Client: The target is antibiotic biosynthesis monooxygenase from Hyphomicrobiales: MAIKVVVQFKALKDRQEAFEAIMHSVSADLPGVSGCQGVEVLKDLDDACRFTLVESWENEAIHKAHIDGLIADGTWAMISGHLAEDPVSGYFQTL

The starting antibody Fv, numbered sequentially along each chain, is: VH: QVQLVESGGGVVRPGRSLRLSCAASGFPLKKVDMNWVRQAPGKGLEWVAYISVGSSSIYYRDSVKGRFTISRDDSKNTLYLQMNSLRTEDTAVYYCARFRVILTPDPEVAEKAYVWGLGTTVTVSS VL: DIVMTQSPLSLSVTPGEPASISCRSSQSLEEEGLDLQVDWYLQKPGHSPQLLIYLVSNRFSGVPDRFSGSGSGTEYTLKISRVEAEDVGVYYCMQNDFITYTFGQGTKLEIK

Predicted structure:
Amino acid sequence: MAIKVVVQFKALKDRQEAFEAIMHSVSADLPGVSGCQGVEVLKDLDDACRFTLVESWENEAIHKAHIDGLIADGTWAMISGHLAEDPVSGYFQTL
Amino acid sequence: QVQLVESGGGVVRPGRSLRLSCAASGFPLKKVDMNWVRQAPGKGLEWVAYISVGSSSIYYRDSVKGRFTISRDDSKNTLYLQMNSLRTEDTAVYYCARFRVILTPDPEVAEKAYVWGLGTTVTVSS
Amino acid sequence: DIVMTQSPLSLSVTPGEPASISCRSSQSLEEEGLDLQVDWYLQKPGHSPQLLIYLVSNRFSGVPDRFSGSGSGTEYTLKISRVEAEDVGVYYCMQNDFITYTFGQGTKLEIK
């Protein structure tokens, strides 16, 4: 039932440092969100604007509710304003 | 219990140096961005400096740039502010602070995001 | 750089009466993508600042529901519906761009 969420972000060049600060906050805070079981936040070694998050969640519905909350309170719009591209994401199970 | 305790303040003449320390306990410093904030006597709060996780980004207010250096020793769970060429206008209580960007309104997350130290006093006078 | 300007700078309130403190940014925070990045602090005499409101409108843990925050664009407001003696101190708005932080000048609240 536990699932992984993999998210890939590409930050705007002129927002890279601010986005990296946001990513440090995600790394520190996301594990405390109800239903989240952990996160690894990865910065690409070759492109400082590229980040990959590997998140662990109890189930898809809980993660969807988390995202819906971020959309409703304006947080997702703020995050998206730092991005050069729409995020790429998916749900996975561990083999 | 999460705590920040500053030390190293004192009375010095203009042009001299001081090094402030901020000892963190109850959390690993290496996982968070950190700040120094100061407050001159009878005045408001003024942000001084920022250092990111891994020291990859460091910023200063314009009036201290070139004179102050923020640093961290994550193995000692300690933040530092090296203050050189001190001026009378640097007289203040200095706080170290954790100001994490809060990305969710979840109260449990917010409770862990903000920590202020107790402050240490720096007086620069002739 | 964004400047946060508070008004009033001083406020004397009869217990039980409302109070309102505003913080105006020099640039639209919405246009900078920073419209949620406003917090409110109370500093009581001799103490470190304590968080009251984060992300414009969210009460921090333990903060009474008589405190509320609102705003967007250039204008942000802290309201106290019914001032009590324990509310005395200096109130600051704080704005950030995730890297640097800017405080308003402070508003001293006193009881009449």
């Amino acid at each position: 039932m536990a699932i992984k969420v993999v998210v890939q972000f590409k930050a705007l060049k002129d927002r890279q440092e601010a986005f990296e600060a946001i990513m440090h906050s995600v790394s520190a805070d996301l594990p405390g969100v109800s239903g989240c079981q952990g996160v690894e936040v990865l910065k690409d070694l070759d492109d400082a604007c590229r980040f990959t998050l590997v998140e662990s969640w109890e189930n898809e519905a809980i993660h969807k509710a988390h995202i819906d909350g971020l959309i409703a309170d304006g947080t997702w719009a703020m995050i998206s304003g730092h991005l050069a591209e729409d995020p790429v994401s998916g749900y996975f199970q561990t083999l | 219990q999460v705590q920040l305790v500053e030390s190293g303040g004192g009375v010095v003449r203009p042009g001299r140096s001081l090094r402030l320390s901020c000892a963190a306990s109850g959390f690993p410093l290496k996982k968070v961005d950190m700040n120094w904030v100061r407050q001159a006597p009878g005045k408001g709060l003024e942000w001084v400096a920022y250092i990111s996780v891994g020291s990859s980004s460091i910023y200063y207010r314009d009036s201290v740039k070139g004179r102050f250096t923020i640093s961290r020793d994550d193995s000692k769970n300690t933040l530092y502010l090296q203050m050189n060429s001190l001026r009378t206008e640097d007289t203040a209580v200095y706080y170290c602070a954790r100001f994490r960007v809060i990305l969710t309104p979840d109260p449990e997350v917010a409770e862990k995001a903000y920590v202020w130290g107790l402050g240490t006093t720096v007086t620069v006078s002739s | 750089d964004i400047v946060m300007t508070q008004s009033p700078l001083s406020l004397s309130v009869t217990p039980g009466e409302p109070a309102s403190i505003s913080c105006r940014s020099s640039q639209s925070l919405e246009e900078e993508g920073l419209d949620l990045q406003v917090d409110w602090y109370l500093q009581k005499p001799g103490h470190s600042p304590q968080l009251l409101i984060y992300l414009v409108s969210n009460r921090f843990s333990g903060v009474p529901d008589r405190f509320s925050g609102s705003g967007s664009g250039t204008e942000y407001t802290l309201k106290i519906s019914r001032v009590e003696a324990e509310d005395v101190g200096v109130y600051y708005c704080m704005q950030n761009d995730f890297i640097t932080y800017t405080f308003g000048q402070g508003t001293k609240l006193e009881i009449k």

Consultant: All structures here are modelled, so every binding effect is predicted rather than measured.

Client: Light Ile99, in CDR-L3, rests against target Glu17 and Ala18. Is isoleucine 99 to glutamate neutral for binding?

Consultant: No, it's predicted to be highly detrimental. The mutant has no reliable pose from which to read contacts. Plausibly, an acid is repelled by target Glu17 where a nonpolar side chain packs comfortably.

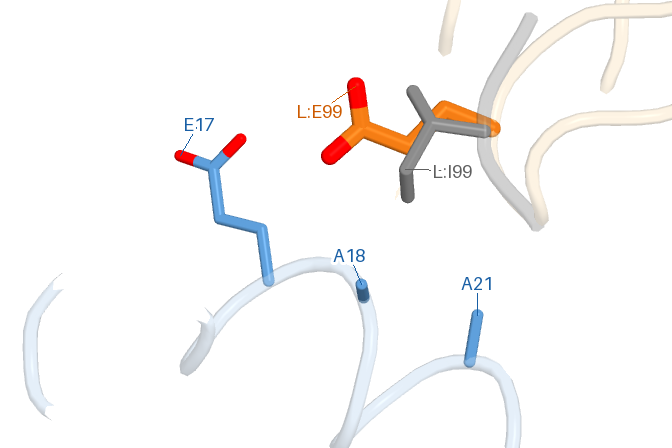
Light isoleucine 99 to glutamate near target Glu17 and Ala18, with the old side chain gray, the new one orange and target residues blue. Throughout, dashed lines are the polar contacts of just the one model drawn; some don't hold up in repeat predictions, and the text doesn't count them.

Client: Heavy Asp33 in CDR-H1 grazes target Ala21 and His24, and light Gln37 in CDR-L1 grazes target Met78. Good or bad: aspartate 33 to threonine with glutamine 37 to leucine?

Consultant: Good, by a large predicted margin, so this becomes the incumbent. Light Leu37 packs against target Met78, a sensible hydrophobic pairing, while heavy Thr33 skims target Ala21. The pose also shifts, and heavy Arg98 replaces heavy Arg100 in a salt bridge to target Asp29. Neither mutation can take sole credit.

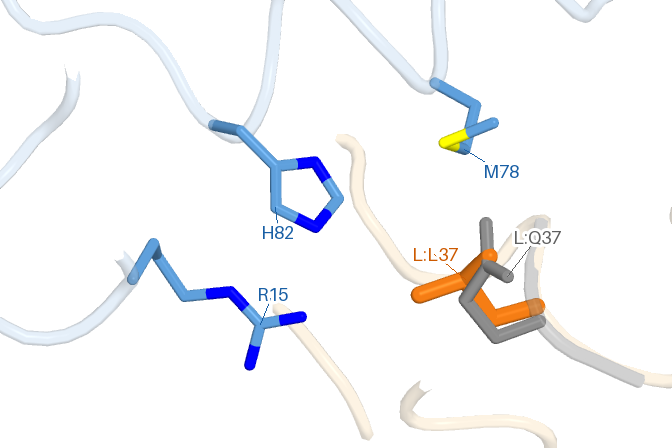
Light glutamine 37 to leucine near target Met78, with the old binder laid onto the new pose.

Client: Heavy Ala113 in CDR-H3 brushes target Asp29, and light Leu34 in CDR-L1 lies against target Arg15, Gly81 and His82. Is alanine 113 to asparagine with leucine 34 to glutamine likely to harm binding?

Consultant: Yes, harm is predicted. Heavy Asn113 keeps the faint contact, while light Gln34 trades its packing for a hydrogen bond to the backbone of target Gly81. That bond may not repay the lost nonpolar contact.

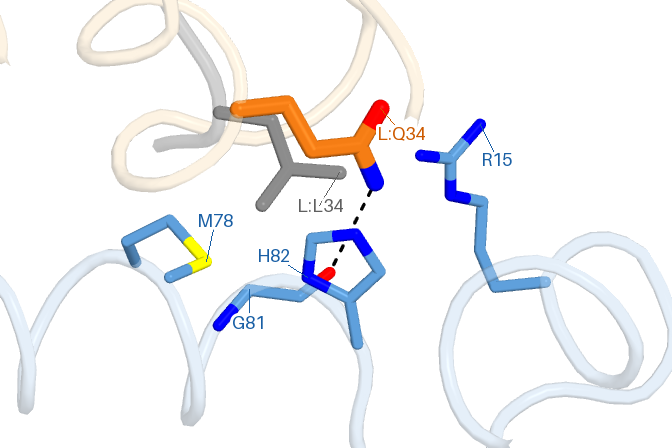
Light leucine 34 to glutamine near target Arg15, Gly81 and His82.

Client: Heavy Asp106 in CDR-H3 hydrogen-bonds to the backbone of target Ser34. Light Asn58 in CDR-L2 packs against target Asp73 and bonds to its backbone. Is binding lost with aspartate 106 to serine and asparagine 58 to arginine?

Consultant: Yes, predicted binding declines sharply. Heavy Ser106 loses its hydrogen bond, and light Arg58 stays against target Asp73 but bonds to the backbone of target Ala72. The original side chains may have the reach these backbone sites need.

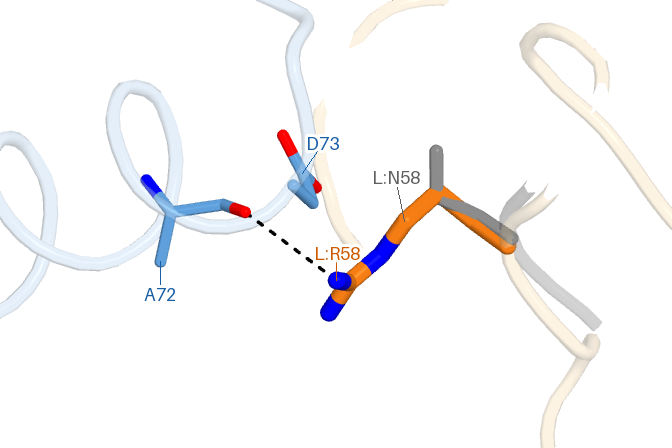
Light asparagine 58 to arginine near target Ala72 and Asp73.

Client: Heavy Ser57 in CDR-H2 hydrogen-bonds to target Glu17. Would serine 57 to lysine be worth keeping?

Consultant: Yes, predicted binding improves, making this the incumbent. The lysine lies along target Glu17, where its length and positive charge probably suit the acid. Elsewhere, heavy Arg100 retakes the salt bridge to target Asp29, and heavy Val101 regains a backbone hydrogen bond to target Ser25.

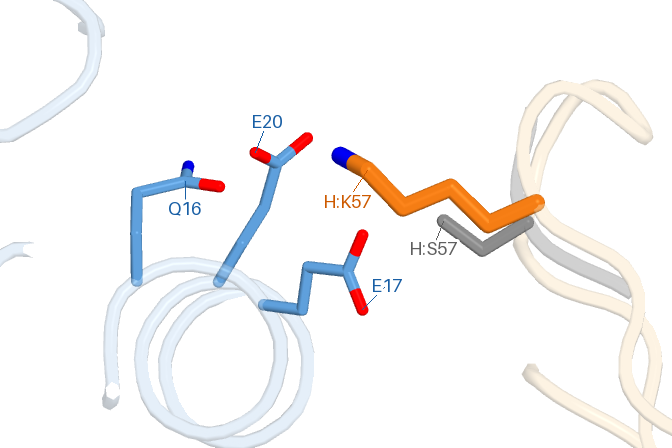
Heavy serine 57 to lysine near target Glu17 and Glu20.

Client: Heavy Leu103 in CDR-H3 nestles against target Val26, Asp29 and Leu30, and light Leu55 in CDR-L2 against target Thr75 and Met78. Is leucine 103 to phenylalanine with leucine 55 to asparagine neutral?

Consultant: No, it's strongly detrimental in the models. Heavy Phe103 leaves that patch and only skims target Leu70, Asp73 and Thr75. Light Asn55 swaps packing for hydrogen bonds to target Thr75 and the Asp73 backbone. The ring may fit poorly, and either mutation could cost hydrophobic burial.

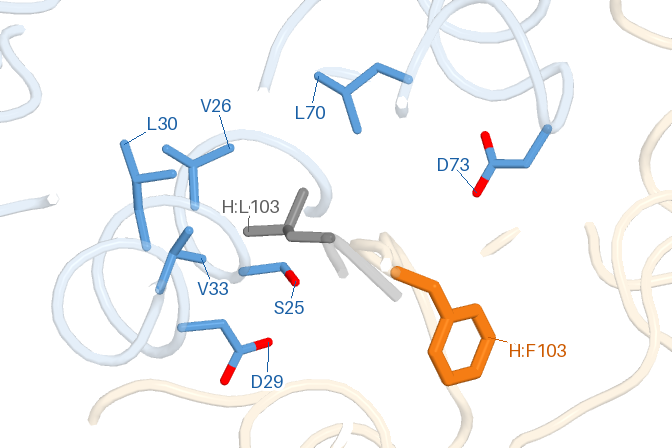
Heavy leucine 103 to phenylalanine among target Val26, Asp29, Leu30, Leu70 and Asp73.

Client: Heavy Arg100 in CDR-H3 leans on target Ser25 and pairs with target Asp29, while light Leu36 in CDR-L1 covers target Gly74. Good or bad: arginine 100 to glutamine with leucine 36 to phenylalanine?

Consultant: Neither, by prediction, so the incumbent stays. Heavy Gln100 still meets target Ser25, and light Phe36 packs against target Ala77 and Met78. Heavy Arg98 takes over the salt bridge, which may explain why the lost charge is tolerated.

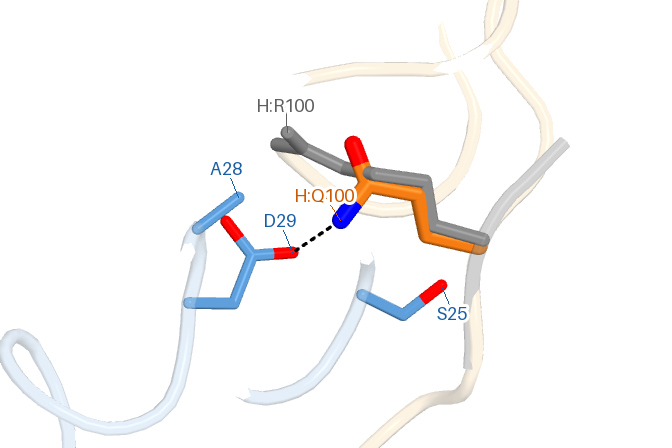
Heavy arginine 100 to glutamine near target Ser25, Ala28 and Asp29.

Client: Heavy Lys57 lies along target Glu17, and light Leu34 against target Arg15, Gly81 and His82. Is lysine 57 to glycine with leucine 34 to glutamate likely to hurt?

Consultant: Yes, it's expected to hurt greatly. Heavy Gly57 hardly reaches target Glu17, and light Glu34 merely grazes target Arg15, forming no salt bridge. Lost packing at both positions is the likely cost.

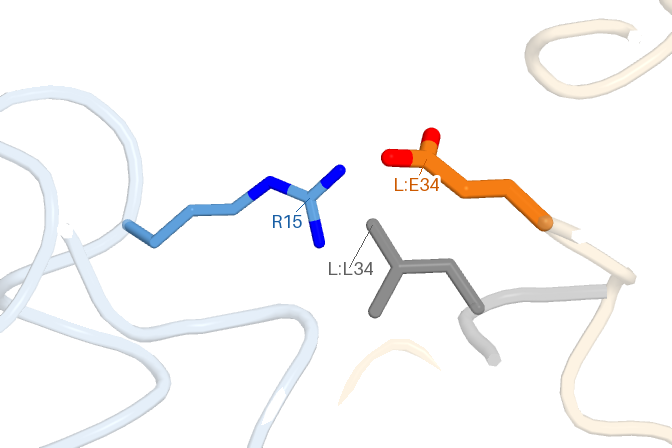
Light leucine 34 to glutamate near target Arg15, with the old binder laid onto the new pose.

Client: Take that same light Leu34 together with light Asn58, which holds target Asp73. Is binding lost with leucine 34 to asparagine and asparagine 58 to tyrosine?

Consultant: Yes, computed binding falls steeply. Light Asn34 only brushes target His82, and light Tyr58 packs against target Asp73 without the backbone bond. Heavy Val101 also loses contacts with target Ile22 and Ser25, so the damage may spread beyond the mutated loops.

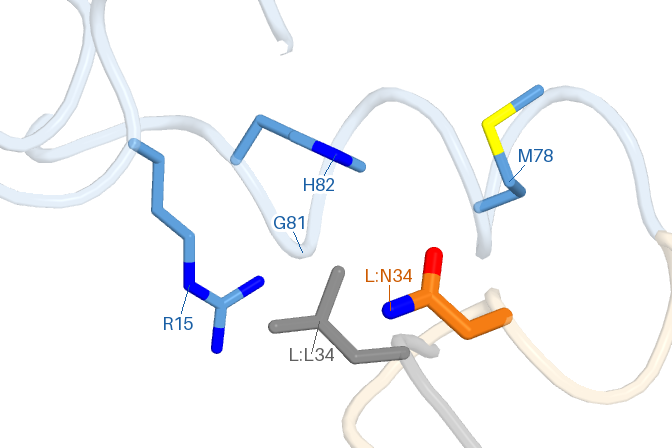
Light leucine 34 to asparagine near target Arg15, Gly81 and His82.

Client: Light Phe98 in CDR-L3 sits against target Ile22 and Met78, and light Asn58 bonds to target Asp73. Would phenylalanine 98 to glycine with asparagine 58 to aspartate be worth keeping?

Consultant: No, predicted binding is far weaker, and no dependable pose emerges. Glycine presumably leaves a gap between hydrophobic residues, while aspartate could be repelled by target Asp73. Their effects can't be separated.

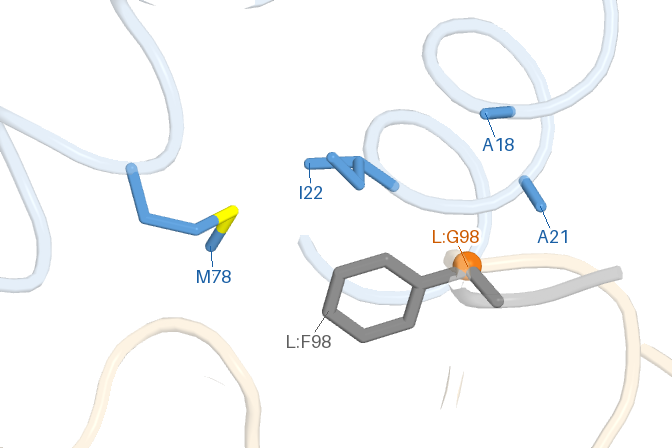
Light phenylalanine 98 to glycine near target Ala18, Ile22 and Met78.

Client: Light Tyr54, in the framework, lightly touches target Asp73. Is tyrosine 54 to lysine neutral?

Consultant: No, it's predicted to be very detrimental, even though the lysine forms a salt bridge with target Asp73. The contacts don't explain this. Perhaps the ring supports neighboring loops.

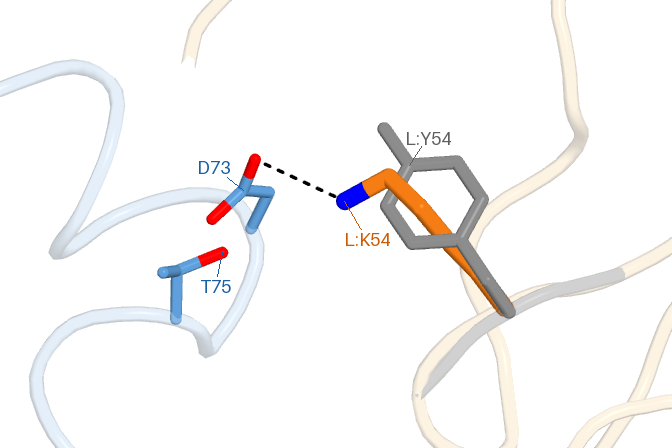
Light tyrosine 54 to lysine near target Asp73 and Thr75.

Client: Heavy Val109 in CDR-H3 rests on target Gly32, and light Gly33 in CDR-L1 skims target Ala77 and Met78. Good or bad: valine 109 to tyrosine with glycine 33 to leucine?

Consultant: Very bad, in the models. Heavy Tyr109 adds a hydrogen bond to the backbone of target Ala28, and light Leu33 packs against target Arg15. However, heavy Arg100 and Val101 lose their packing against target Ser25 and Ile22, respectively. The extra bulk may unseat the middle of the interface.

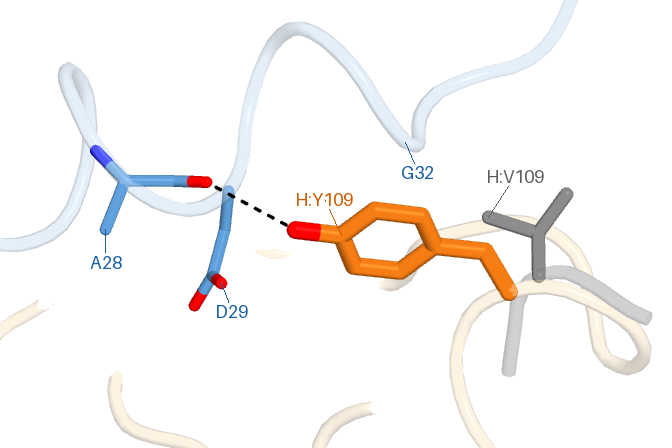
Heavy valine 109 to tyrosine near target Ala28 and Gly32, with the old binder laid onto the new pose.

Client: Heavy Val53 in CDR-H2 presses against target His24. Is valine 53 to serine likely to be harmful?

Consultant: Yes, weaker binding is expected. Serine scarcely reaches the histidine, and heavy Lys57 loses its packing against target Glu17. A small polar side chain probably covers the histidine ring less well than valine does.

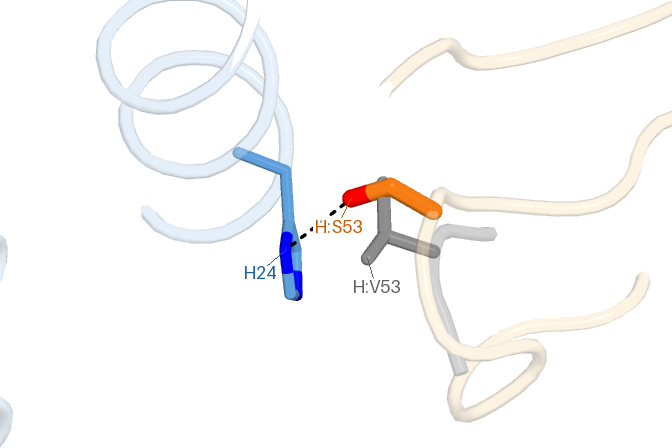
Heavy valine 53 to serine near target His24, with the old binder laid onto the new pose.

Client: Heavy Ile102 in CDR-H3 makes only glancing contact with target Thr75. Is binding lost with isoleucine 102 to asparagine?

Consultant: Yes, modelled binding declines. Heavy Asn102 grazes target Ser25 and Asp29, while heavy Leu103 loses its hold on target Val26, Asp29 and Leu30. The isoleucine may matter mainly by positioning its neighbor.

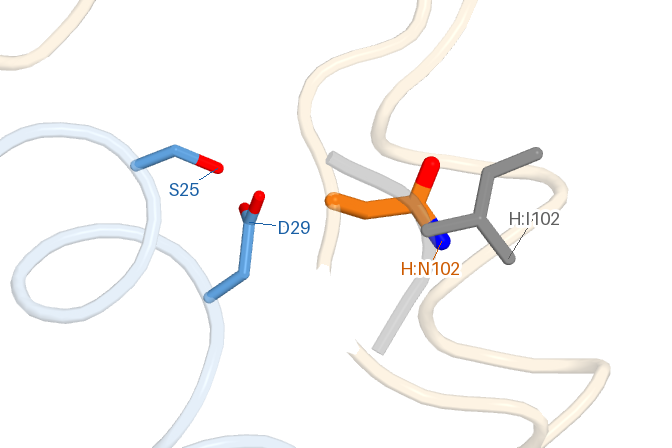
Heavy isoleucine 102 to asparagine near target Ser25 and Asp29.

Client: Light Gly33 skims target Ala77 and Met78, and light Asn58 bonds to the backbone of target Asp73. Would glycine 33 to phenylalanine with asparagine 58 to histidine be worth adopting?

Consultant: No, predicted binding drops greatly. Light His58 preserves the asparagine's contacts, and light Phe33 packs against target Arg15, Gly81 and His82, so the local contacts don't account for it. Heavy Val101 loses its backbone bond to target Ser25, and CDR-L1 may need glycine's flexibility.

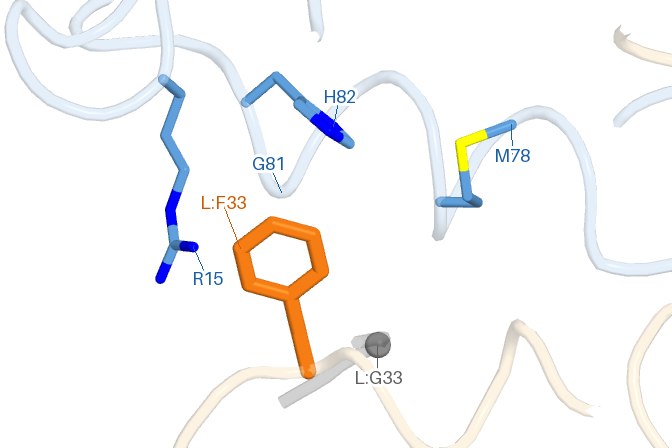
Light glycine 33 to phenylalanine near target Arg15, Gly81 and His82, with the old binder laid onto the new pose.

Client: Heavy Leu103 meets target Val26, Asp29 and Leu30, and light Leu34 meets target Arg15, Gly81 and His82. Is leucine 103 to tyrosine with leucine 34 to aspartate neutral?

Consultant: No, the predicted loss is large. The pose shifts, heavy Tyr103 lies against target Asp73, and light Asp34 finds no lasting contact. Like phenylalanine, tyrosine seems ill suited to the heavy leucine's niche, though the light mutation may contribute too.

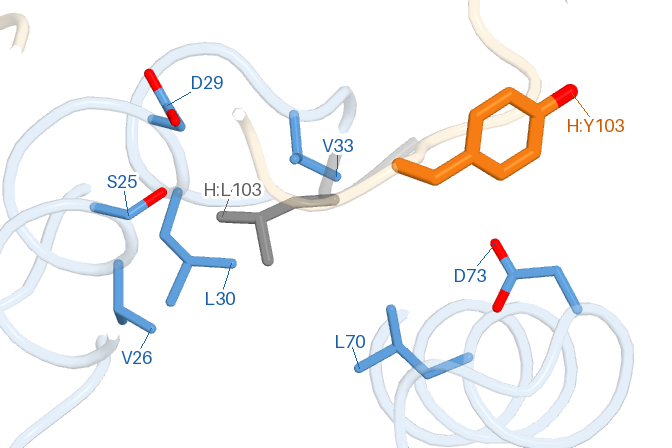
Heavy leucine 103 to tyrosine among target Val26, Asp29, Leu30 and Asp73.

Client: Light Glu32 in CDR-L1 brushes target Ala77 and Gly81, and light Asp97 in CDR-L3 brushes target Arg15 and Ala18. Good or bad: glutamate 32 to valine with aspartate 97 to tryptophan?

Consultant: Bad, by a wide predicted margin, and the pose is too uncertain to interpret. Tryptophan might crowd the interface, or removing the acids might weaken attraction to target Arg15.

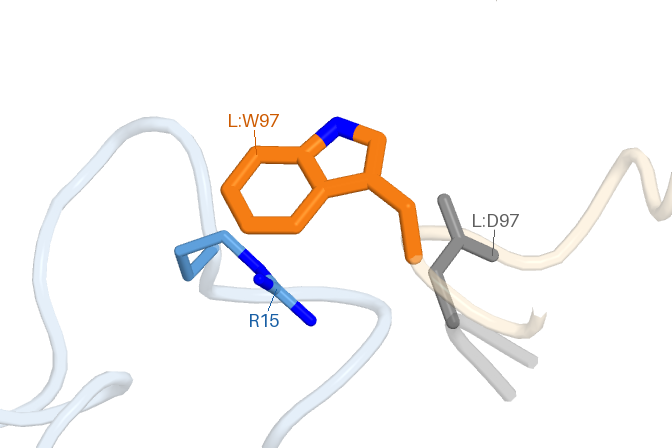
Light aspartate 97 to tryptophan near target Arg15.

Client: Heavy Thr33 grazes target Ala21, while heavy Arg100 leans on target Ser25 and pairs with target Asp29. Is threonine 33 to aspartate with arginine 100 to glycine likely to be harmful?

Consultant: No, it's predicted to be beneficial, and it becomes the incumbent. The restored heavy Asp33 packs against target His24 and hydrogen-bonds to it. Heavy Gly100 hardly touches the target, but heavy Arg98 now bonds to target Ser25 and pairs with target Asp29. Glycine may make room for that arginine, although neither mutation is tested alone.

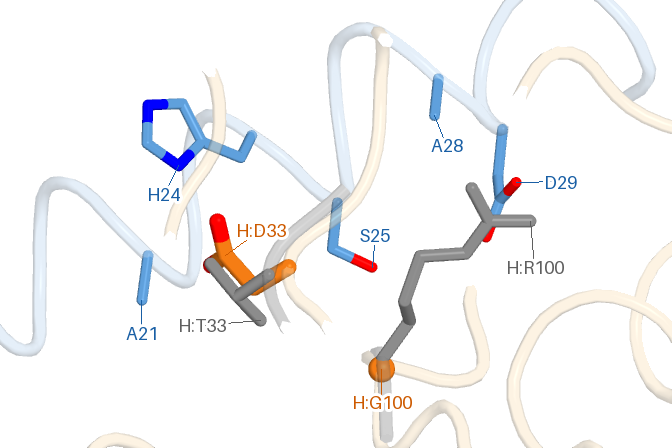
Heavy arginine 100 to glycine and threonine 33 to aspartate near target His24, Ser25 and Asp29.

Client: Which design ranks highest overall?

Consultant: That incumbent, whose predicted binding is far better than the start's and whose interface is confidently modelled. It carries heavy serine 57 to lysine, heavy arginine 100 to glycine and light glutamine 37 to leucine: VH: QVQLVESGGGVVRPGRSLRLSCAASGFPLKKVDMNWVRQAPGKGLEWVAYISVGSSKIYYRDSVKGRFTISRDDSKNTLYLQMNSLRTEDTAVYYCARFGVILTPDPEVAEKAYVWGLGTTVTVSS VL: DIVMTQSPLSLSVTPGEPASISCRSSQSLEEEGLDLLVDWYLQKPGHSPQLLIYLVSNRFSGVPDRFSGSGSGTEYTLKISRVEAEDVGVYYCMQNDFITYTFGQGTKLEIK

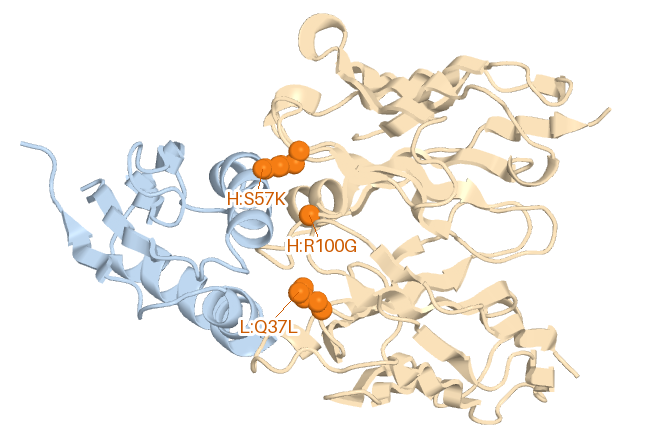
The whole final complex, with the target pale blue, the binder pale orange and side chains that differ from the start as orange spheres.

Client: What does this target want from a binder?

Consultant: The predictions favor nonpolar side chains fitted against its helices: heavy Leu103 on target Val26 and Leu30, heavy Val101 and light Phe98 on target Ile22, and light Leu36, Leu37 and Leu55 around target Thr75, Ala77 and Met78. Single mutations support heavy Val53 on target His24, and both light Ile99 and the long, positive heavy Lys57 on target Glu17.

They also favor well-placed polar partners: heavy Asp33 for target His24, light Asn58 for the backbone of target Asp73, and heavy Arg98 for target Ser25 and Asp29, with glycine nearby at heavy 100.

They disfavor an acid at light 99, lysine at light 54 and small polar residues at heavy 53 or 102. Paired mutations also argue, less directly, against aromatic rings at heavy 103, bulk at light 33 and polar residues at light 34. Here, a new hydrogen bond or salt bridge is seldom predicted to make up for lost packing.